Shaping a minibinder against a Sphingobacteriaceae PH domain-containing protein

The surface that the binder covered was a patchwork of helix and loop. At its centre, hydrophobic side chains from a target helix lay beside a tyrosine-bearing loop, with charged and polar groups around the rim. The target was a PH domain-containing protein from Sphingobacteriaceae, possibly just one domain of it, and the binder was a 76-residue minibinder with three helices.

Target sequence: MRANLTREDFEEWLFAMSEKLEEFTNFFEQETSKKLSYSPQSIDDVEEWLLVKFSSTEEILKAEHQYTLDLVSRYIGETFRENLRGKWDIDLEHEKDIYYHLPVVVADKGSRPIAPYPLITASVNKRGGSYIGAVLNHALRGGN

Starting binder: MTEEEKRLEEAEKDLRVAKYIIEQYKEHKKSGAKLPYSSEEIAGVLESRYNFYKEHYPEDDLKLLEAVIKKIYENS

In silico complex, binder last:
Amino acid sequence: MRANLTREDFEEWLFAMSEKLEEFTNFFEQETSKKLSYSPQSIDDVEEWLLVKFSSTEEILKAEHQYTLDLVSRYIGETFRENLRGKWDIDLEHEKDIYYHLPVVVADKGSRPIAPYPLITASVNKRGGSYIGAVLNHALRGGN
Amino acid sequence: MTEEEKRLEEAEKDLRVAKYIIEQYKEHKKSGAKLPYSSEEIAGVLESRYNFYKEHYPEDDLKLLEAVIKKIYENS
Repeated sequence: MRANLTREDFEEWLFAMSEKLEEFTNFFEQETSKKLSYSPQSIDDVEEWLLVKFSSTEEILKAEHQYTLDLVSRYIGETFRENLRGKWDIDLEHEKDIYYHLPVVVADKGSRPIAPYPLITASVNKRGGSYIGAVLNHALRGGN
Repeated sequence: MTEEEKRLEEAEKDLRVAKYIIEQYKEHKKSGAKLPYSSEEIAGVLESRYNFYKEHYPEDDLKLLEAVIKKIYENS
């Protein structure tokens, strides 16, 4: 997985979104026999799978898993975007912003951005199985 | 500029951002200054940046970033 260094890089990343989402959801159904629905329950299913698949953040960050990490990031982010009625965005101008160069979902103007990539690595590190789901539920209650 | 030179330049820029984030976190812990982000969010962001650019970071900066990320997770 490579950083989105320019507006063009981000636009190309977004342009591939539908194809990459379909690729991941098909793979996940094949792997687990569970159909993903872009719902809070589907977030829990993906998080459970992440913990089974990856024993540590060191493991998930290996080069051989970078493509999978991108796919999961897209799925989690798109689930947040759909449930929060948000937009994908990126900050390419404010180098001191914590989310500079990271794809984010923004629910409303002025809402704090939600970056799916850090949610994945934090989930794998915490190993609780309900971290990402709790973040989504909190955002749904207007607590973002 | 070659593609590799562009990626090295962006890695150097990102390293400065990562160090800035670490300094803000440390000042929060020392002074009690409020940060709008949880420790998990900060560690996750640092880990994301680490993953994107680790092949281009100087070794000492790599070790520093790894140690800080680990410590933040341990305290969260």

Nothing was measured in a lab: every structure was predicted, and every effect was judged from the computed quality of the interface. A script chose the swaps, and each design was compared with the parent sequence, meaning the best one up to that point. Swaps always refer to the binder, and the residues they touched belong to the target.

1. The first design was P36N/S48M/Y73V. P36, in a loop, made a backbone hydrogen bond to target R112. S48, on helix 2, lay against target L102 and Y117, and Y73, on helix 3, against A122 and N125. The design ranked about level with the start, which remained the parent sequence. N36 kept the backbone bond, M48 met the same two partners as the serine, and V73 only grazed N125. Either each swap mattered little or their effects cancelled.

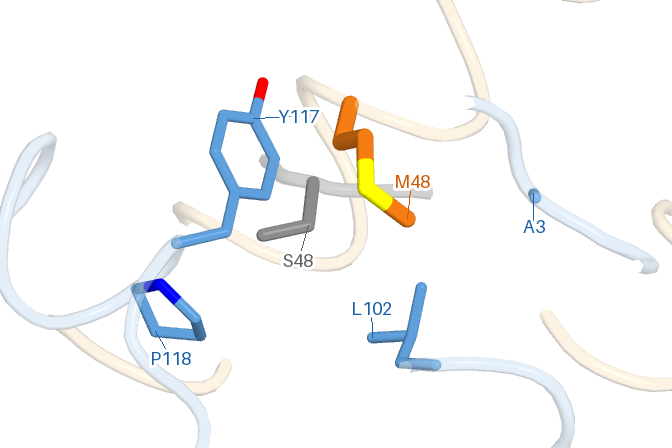
S48M near target A3, L102, Y117 and P118, with the old side chain in gray, the new one in orange and target residues in blue. The close-ups each come from a single predicted structure, whose polar contacts are dashed; the text counts only contacts that most of the models share.

2. Next came S48I alone, again replacing the small polar serine that faced target L102 and Y117. The modelled interface improved greatly, and this became the parent sequence. I48 rested on target Y117 and P118, and the binder shifted its pose, gaining a salt bridge from its R16 to target E95 and losing a close approach between its R7 and target R2, both positive. A compact, branched hydrocarbon probably suited those two rings better than a hydroxyl did. Greasiness alone may not have been enough, since the flexible methionine had brought no net gain alongside its companion swaps.

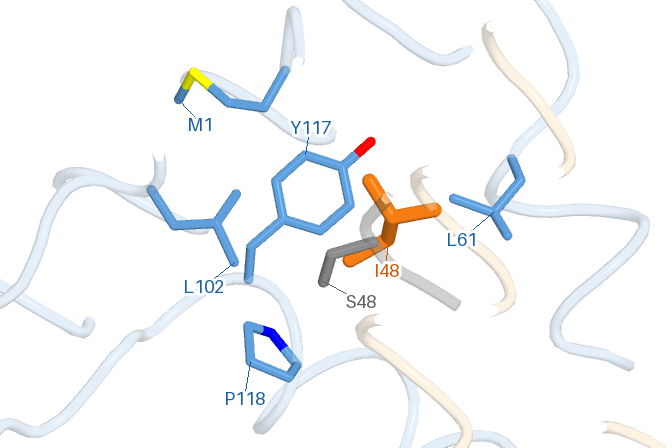
S48I with target M1, L61, L102, Y117 and P118.

3. G44D put a side chain on helix 2 where glycine had made only a glancing contact with target T121. This design scored far below the parent sequence. D44 pressed against target P118 and A122, neither of which could balance its charge. The likely lesson was that the two helices approached closely here, making a carboxylate costly both to fit and to strip of water.

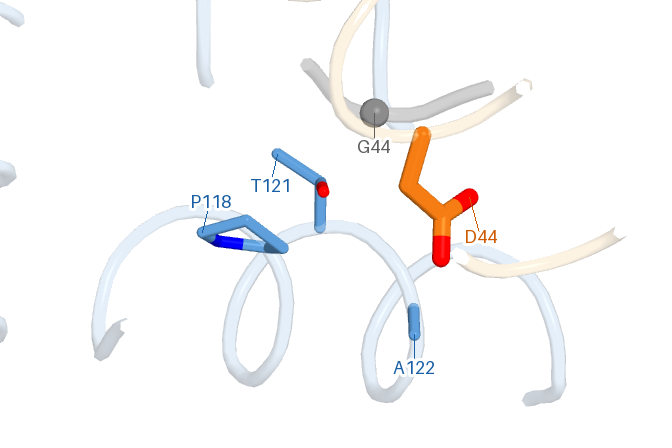
G44D with target P118, T121 and A122.

4. P36W/E47R changed the loop proline, which now leaned on target R112, and a helix 2 glutamate that hydrogen-bonded to target T57 and touched L61. The modelled interface deteriorated sharply. W36 still met R112, but R47 lay against T57 and L61 without the hydrogen bond, and binder I48 lost its contact with target P118. Giving up an acceptor for the threonine hydroxyl may have hurt, although the bulky tryptophan could have shared the blame.

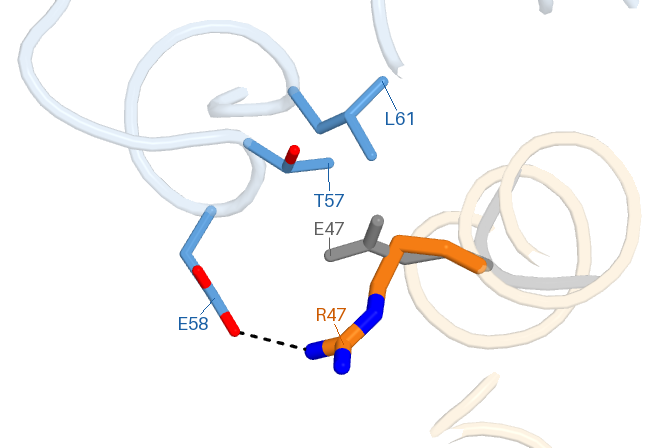
E47R with target T57, E58 and L61.

5. In D14Q/S38P/E40D, the old D14 on helix 1 scarcely reached target A3, and S38 in the loop hydrogen-bonded to target Y131. E40, on helix 2, touched target A122, hydrogen-bonded to N125 and formed a salt bridge with K126. The design ranked better, and all three swaps were carried forward. Q14 found a hydrogen bond to target H101, P38 settled against R112, and the shorter D40 kept the salt bridge while giving up the bond to N125. Proline may have steadied the loop, but no single swap could be credited.

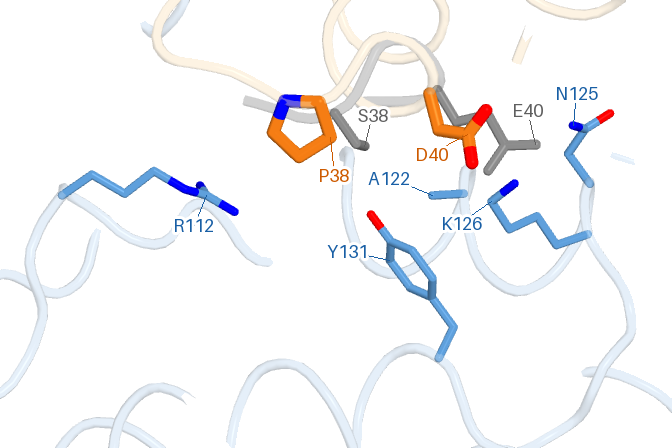
E40D and S38P with target R112, A122, N125, K126 and Y131.

6. E10V replaced a helix 1 glutamate that rested on target L5. The modelled interface was essentially unchanged, so the swap was not kept. Valine touched the same leucine, which suggested that this contact had no particular need for a charge.

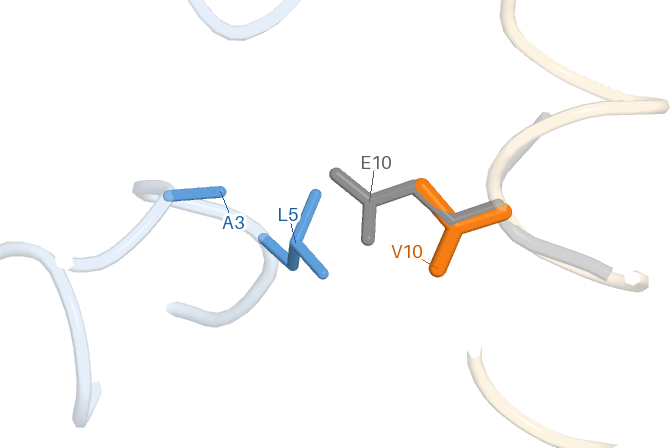
E10V with target A3 and L5.

7. R49W/Y73L altered a helix 2 arginine that hydrogen-bonded to the backbone of target I98 and Y100, along with the tyrosine beside target N125. It scored below the parent sequence. L73 still reached N125, whereas W49 lay against target M1, R2 and L102 and made neither backbone bond. Arginine can donate to several carbonyls at once, and the new packing probably did not make up for that, though the leucine's share was unknown.

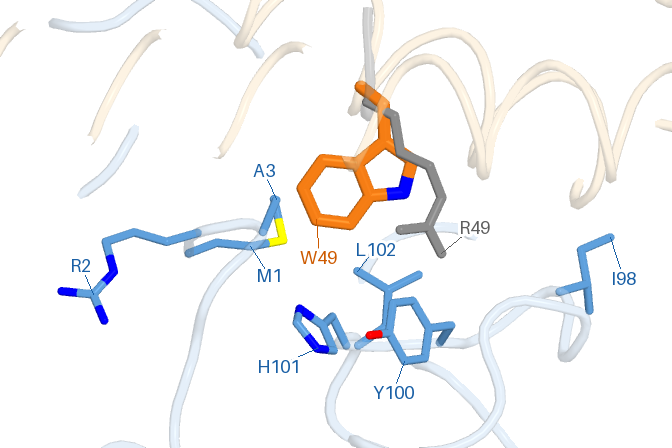
R49W with target M1, R2, A3, I98, Y100, H101 and L102.

8. N51S/N75E paired a helix 2 position next to target L61 with a helix 3 position that had no lasting contact with the target. Here the modelled interface improved, giving a new parent sequence. S51 still touched L61, and E75 remained clear of the target. The contacts did not explain the gain or show which swap produced it.

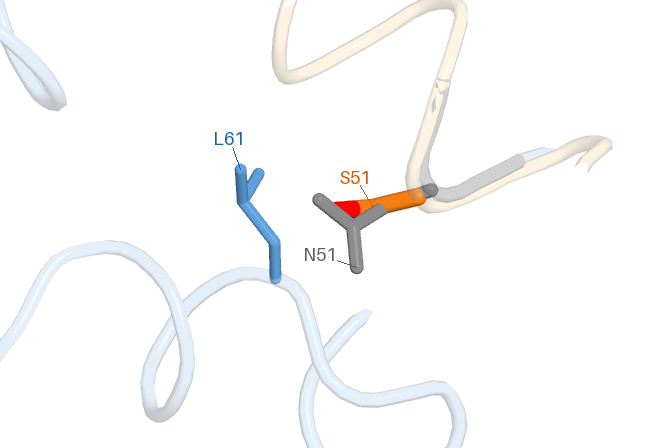
N51S with target L61.

9. Q14D/S51M/S76W followed. Q14 by now only brushed target H101, S51 sat against target L61, and the terminal S76 hardly reached target K126. This combination ranked much worse. D14 grazed A3, M51 stayed on L61, and W76 spread across target A122, K126 and Y131, while binder D40 lost its packing against A122 and K126. The tryptophan may have crowded the aspartate, but the design also changed two positions involved in earlier gains, leaving the cause open.

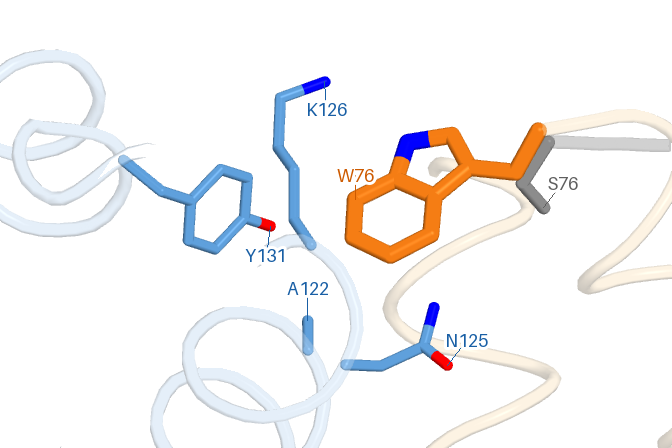
S76W with target A122, N125, K126 and Y131.

10. With E47Y/Y73Q, the swaps fell on the glutamate that hydrogen-bonded to target T57 and touched L61, and on the tyrosine against target N125. The result was a worse ranking. Q73 kept its neighbour, and Y47 lay along target T57, E58 and L61 without forming the hydrogen bond. As with arginine at this position, losing that bond was a plausible cost, although again the swap was not tested alone.

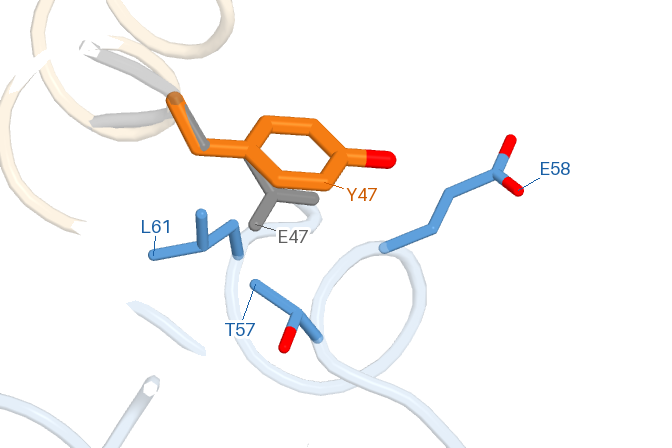
E47Y with target T57, E58 and L61.

11. E41K/R49M changed two charged residues on helix 2. E41 formed a salt bridge with target R112, hydrogen-bonded to Y99 and touched P118, while R49 held the backbone of target I98 and Y100. The score fell far below that of the parent sequence. K41 retained only the P118 contact, and M49 had no persistent partner. Lysine put a positive charge where a negative one had complemented R112, and methionine could not donate hydrogen bonds, so either swap or both could have been responsible.

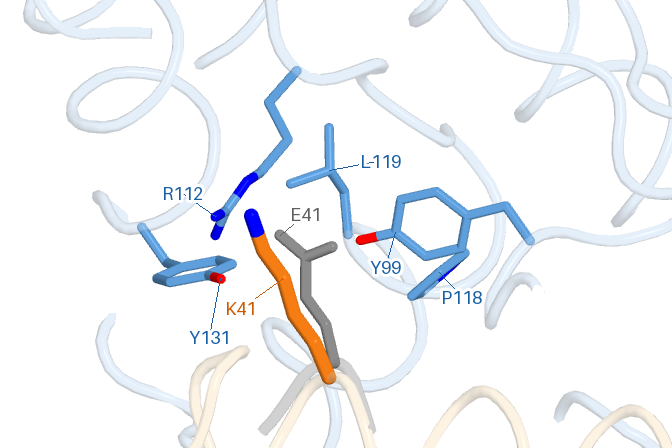
E41K with target Y99, R112, P118, L119 and Y131.

12. S76V changed just the last residue, a serine on the fringe of target K126. The ranking stayed about the same, and the parent sequence stood. V76 only skimmed target N125, so a small side chain here apparently had little to gain or disturb.

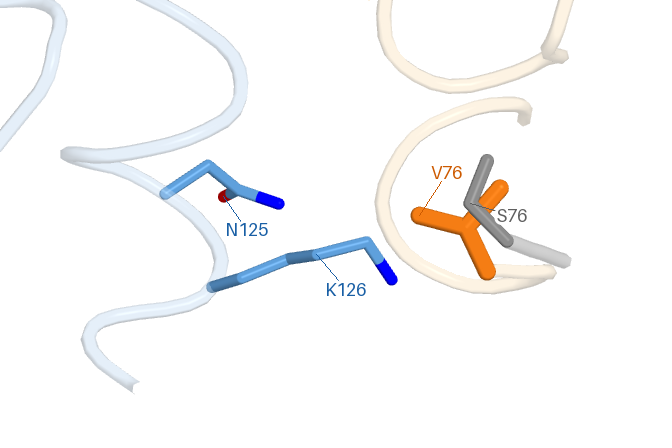
S76V with target N125 and K126.

13. V45H/F52V involved two hydrophobic residues of helix 2. V45 sat among target Y99, L102 and P118, and F52 lay against target M1, L61 and Q66. The modelled interface deteriorated. H45 touched I98, Y99 and P118 and hydrogen-bonded to the I98 backbone, but binder E41 lost its bond to target Y99, and V52 reached only M1. A polar ring may have been a poor match for this largely nonpolar patch, or the loss may have come from shrinking the phenylalanine.

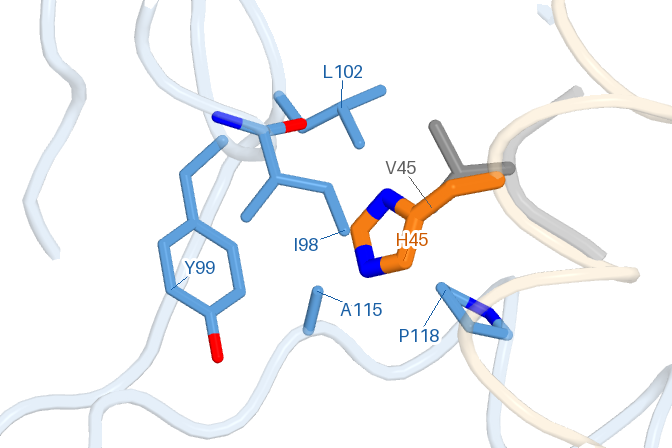
V45H with target I98, Y99, L102, A115 and P118.

14. E47F/I48Y/R49Y placed three aromatic rings in a row. Before the swaps, E47 bonded to target T57, I48 nestled against target L61, Y117 and T121, and R49 bonded to the target loop's backbone. The design ranked far worse, and the pose moved. F47 reached target I60, L61, L69, Y117 and T121 but lost the T57 bond. Y48 touched L102 and Y117 and hydrogen-bonded to N4, while Y49 still bonded to the backbone of I98 and Y100. Keeping those backbone bonds was therefore not sufficient, and the combined bulk probably pushed the helix out of its earlier seat.

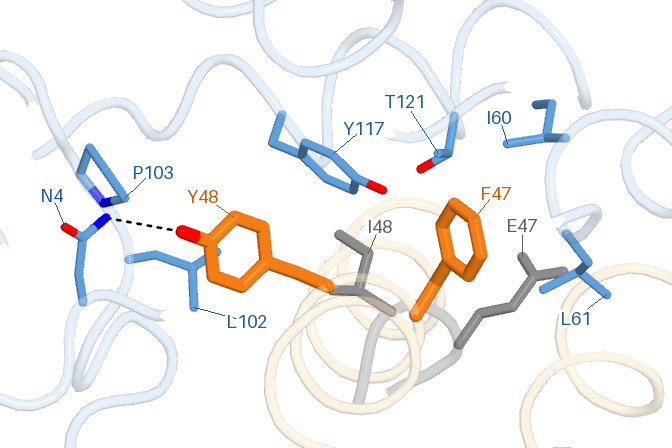
E47F and I48Y with target N4, I60, L61, L102, P103, Y117 and T121.

15. K13I/I42A replaced a helix 1 lysine lying on target Y100 and a helix 2 isoleucine that just reached target I98. It scored on a par with the parent sequence and was set aside. I13 made light contact with target L5, Y100 and H101, and A42 had no regular partner. Binder E41 lost its salt bridge to target R112 while binder E10 gained one to target R2, so small gains and losses may have balanced.

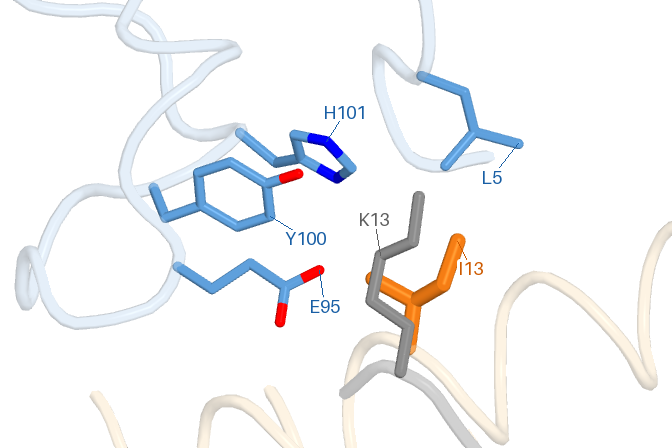
K13I with target L5, E95, Y100 and H101.

16. Y37V/V45F shrank one side chain and enlarged another. Y37, in the loop, touched target I98, Y99 and R112, and V45 touched target Y99, L102 and P118. The design scored above the parent sequence, and both swaps were kept. V37 held on to I98 and R112, while F45 extended across target I98, Y99, L102, A115 and P118. Unlike histidine, phenylalanine offered a wholly nonpolar ring, and the smaller valine may have made room for it near Y99. That remained an inference, because the swaps arrived together.

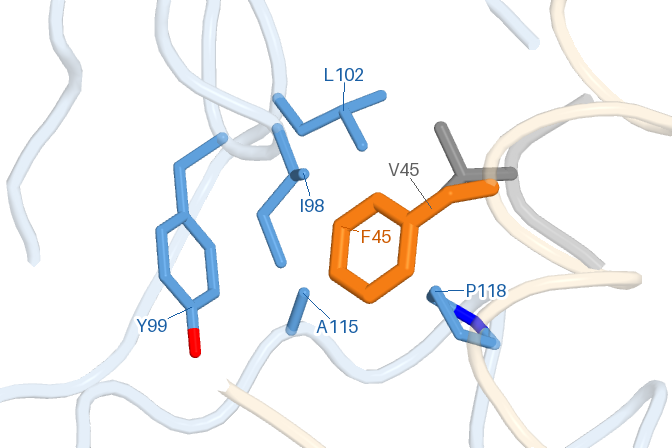
V45F with target I98, Y99, L102, A115 and P118.

Design 16 was the best overall, carrying D14Q/Y37V/S38P/E40D/V45F/S48I/N51S/N75E. It ranked far better than the start and its interface was predicted with confidence, though whether it really binds was never tested.

Final binder: MTEEEKRLEEAEKQLRVAKYIIEQYKEHKKSGAKLPVPSDEIAGFLEIRYSFYKEHYPEDDLKLLEAVIKKIYEES

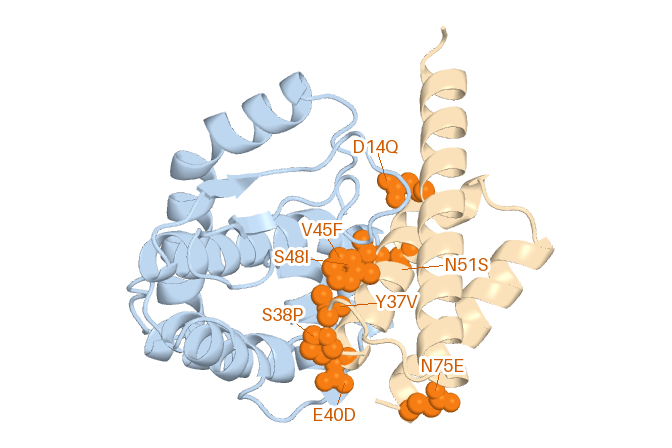
The whole final complex, with the target in pale blue, the binder in pale orange and the side chains that differ from the start as orange spheres.

What the predictions favored against this target was a nonpolar centre on binder helix 2, flanked by well-placed polar groups. The clearest preference was for a compact, branched isoleucine at 48, against target Y117 and P118. Beside it, glycine was strongly preferred to aspartate at 44. Phenylalanine at 45, paired with valine at 37, covered the patch between target I98 and P118.

Around that centre, the better-ranked designs kept acidic residues at binder 40 and 41 for target K126 and R112, glutamate at 47 for target T57, and arginine at 49 for the backbone of target I98 and Y100. They also kept phenylalanine at 52 and took a small serine at 51. The support for these choices came from combined swaps and was less direct. Binder positions 10 and 76 tolerated valine without benefit. The predictions argued against a charge buried at 44, charge reversals at 41 or 47, a run of aromatic rings across 47 to 49, and trading the hydrogen bonds of 47 and 49 for extra packing.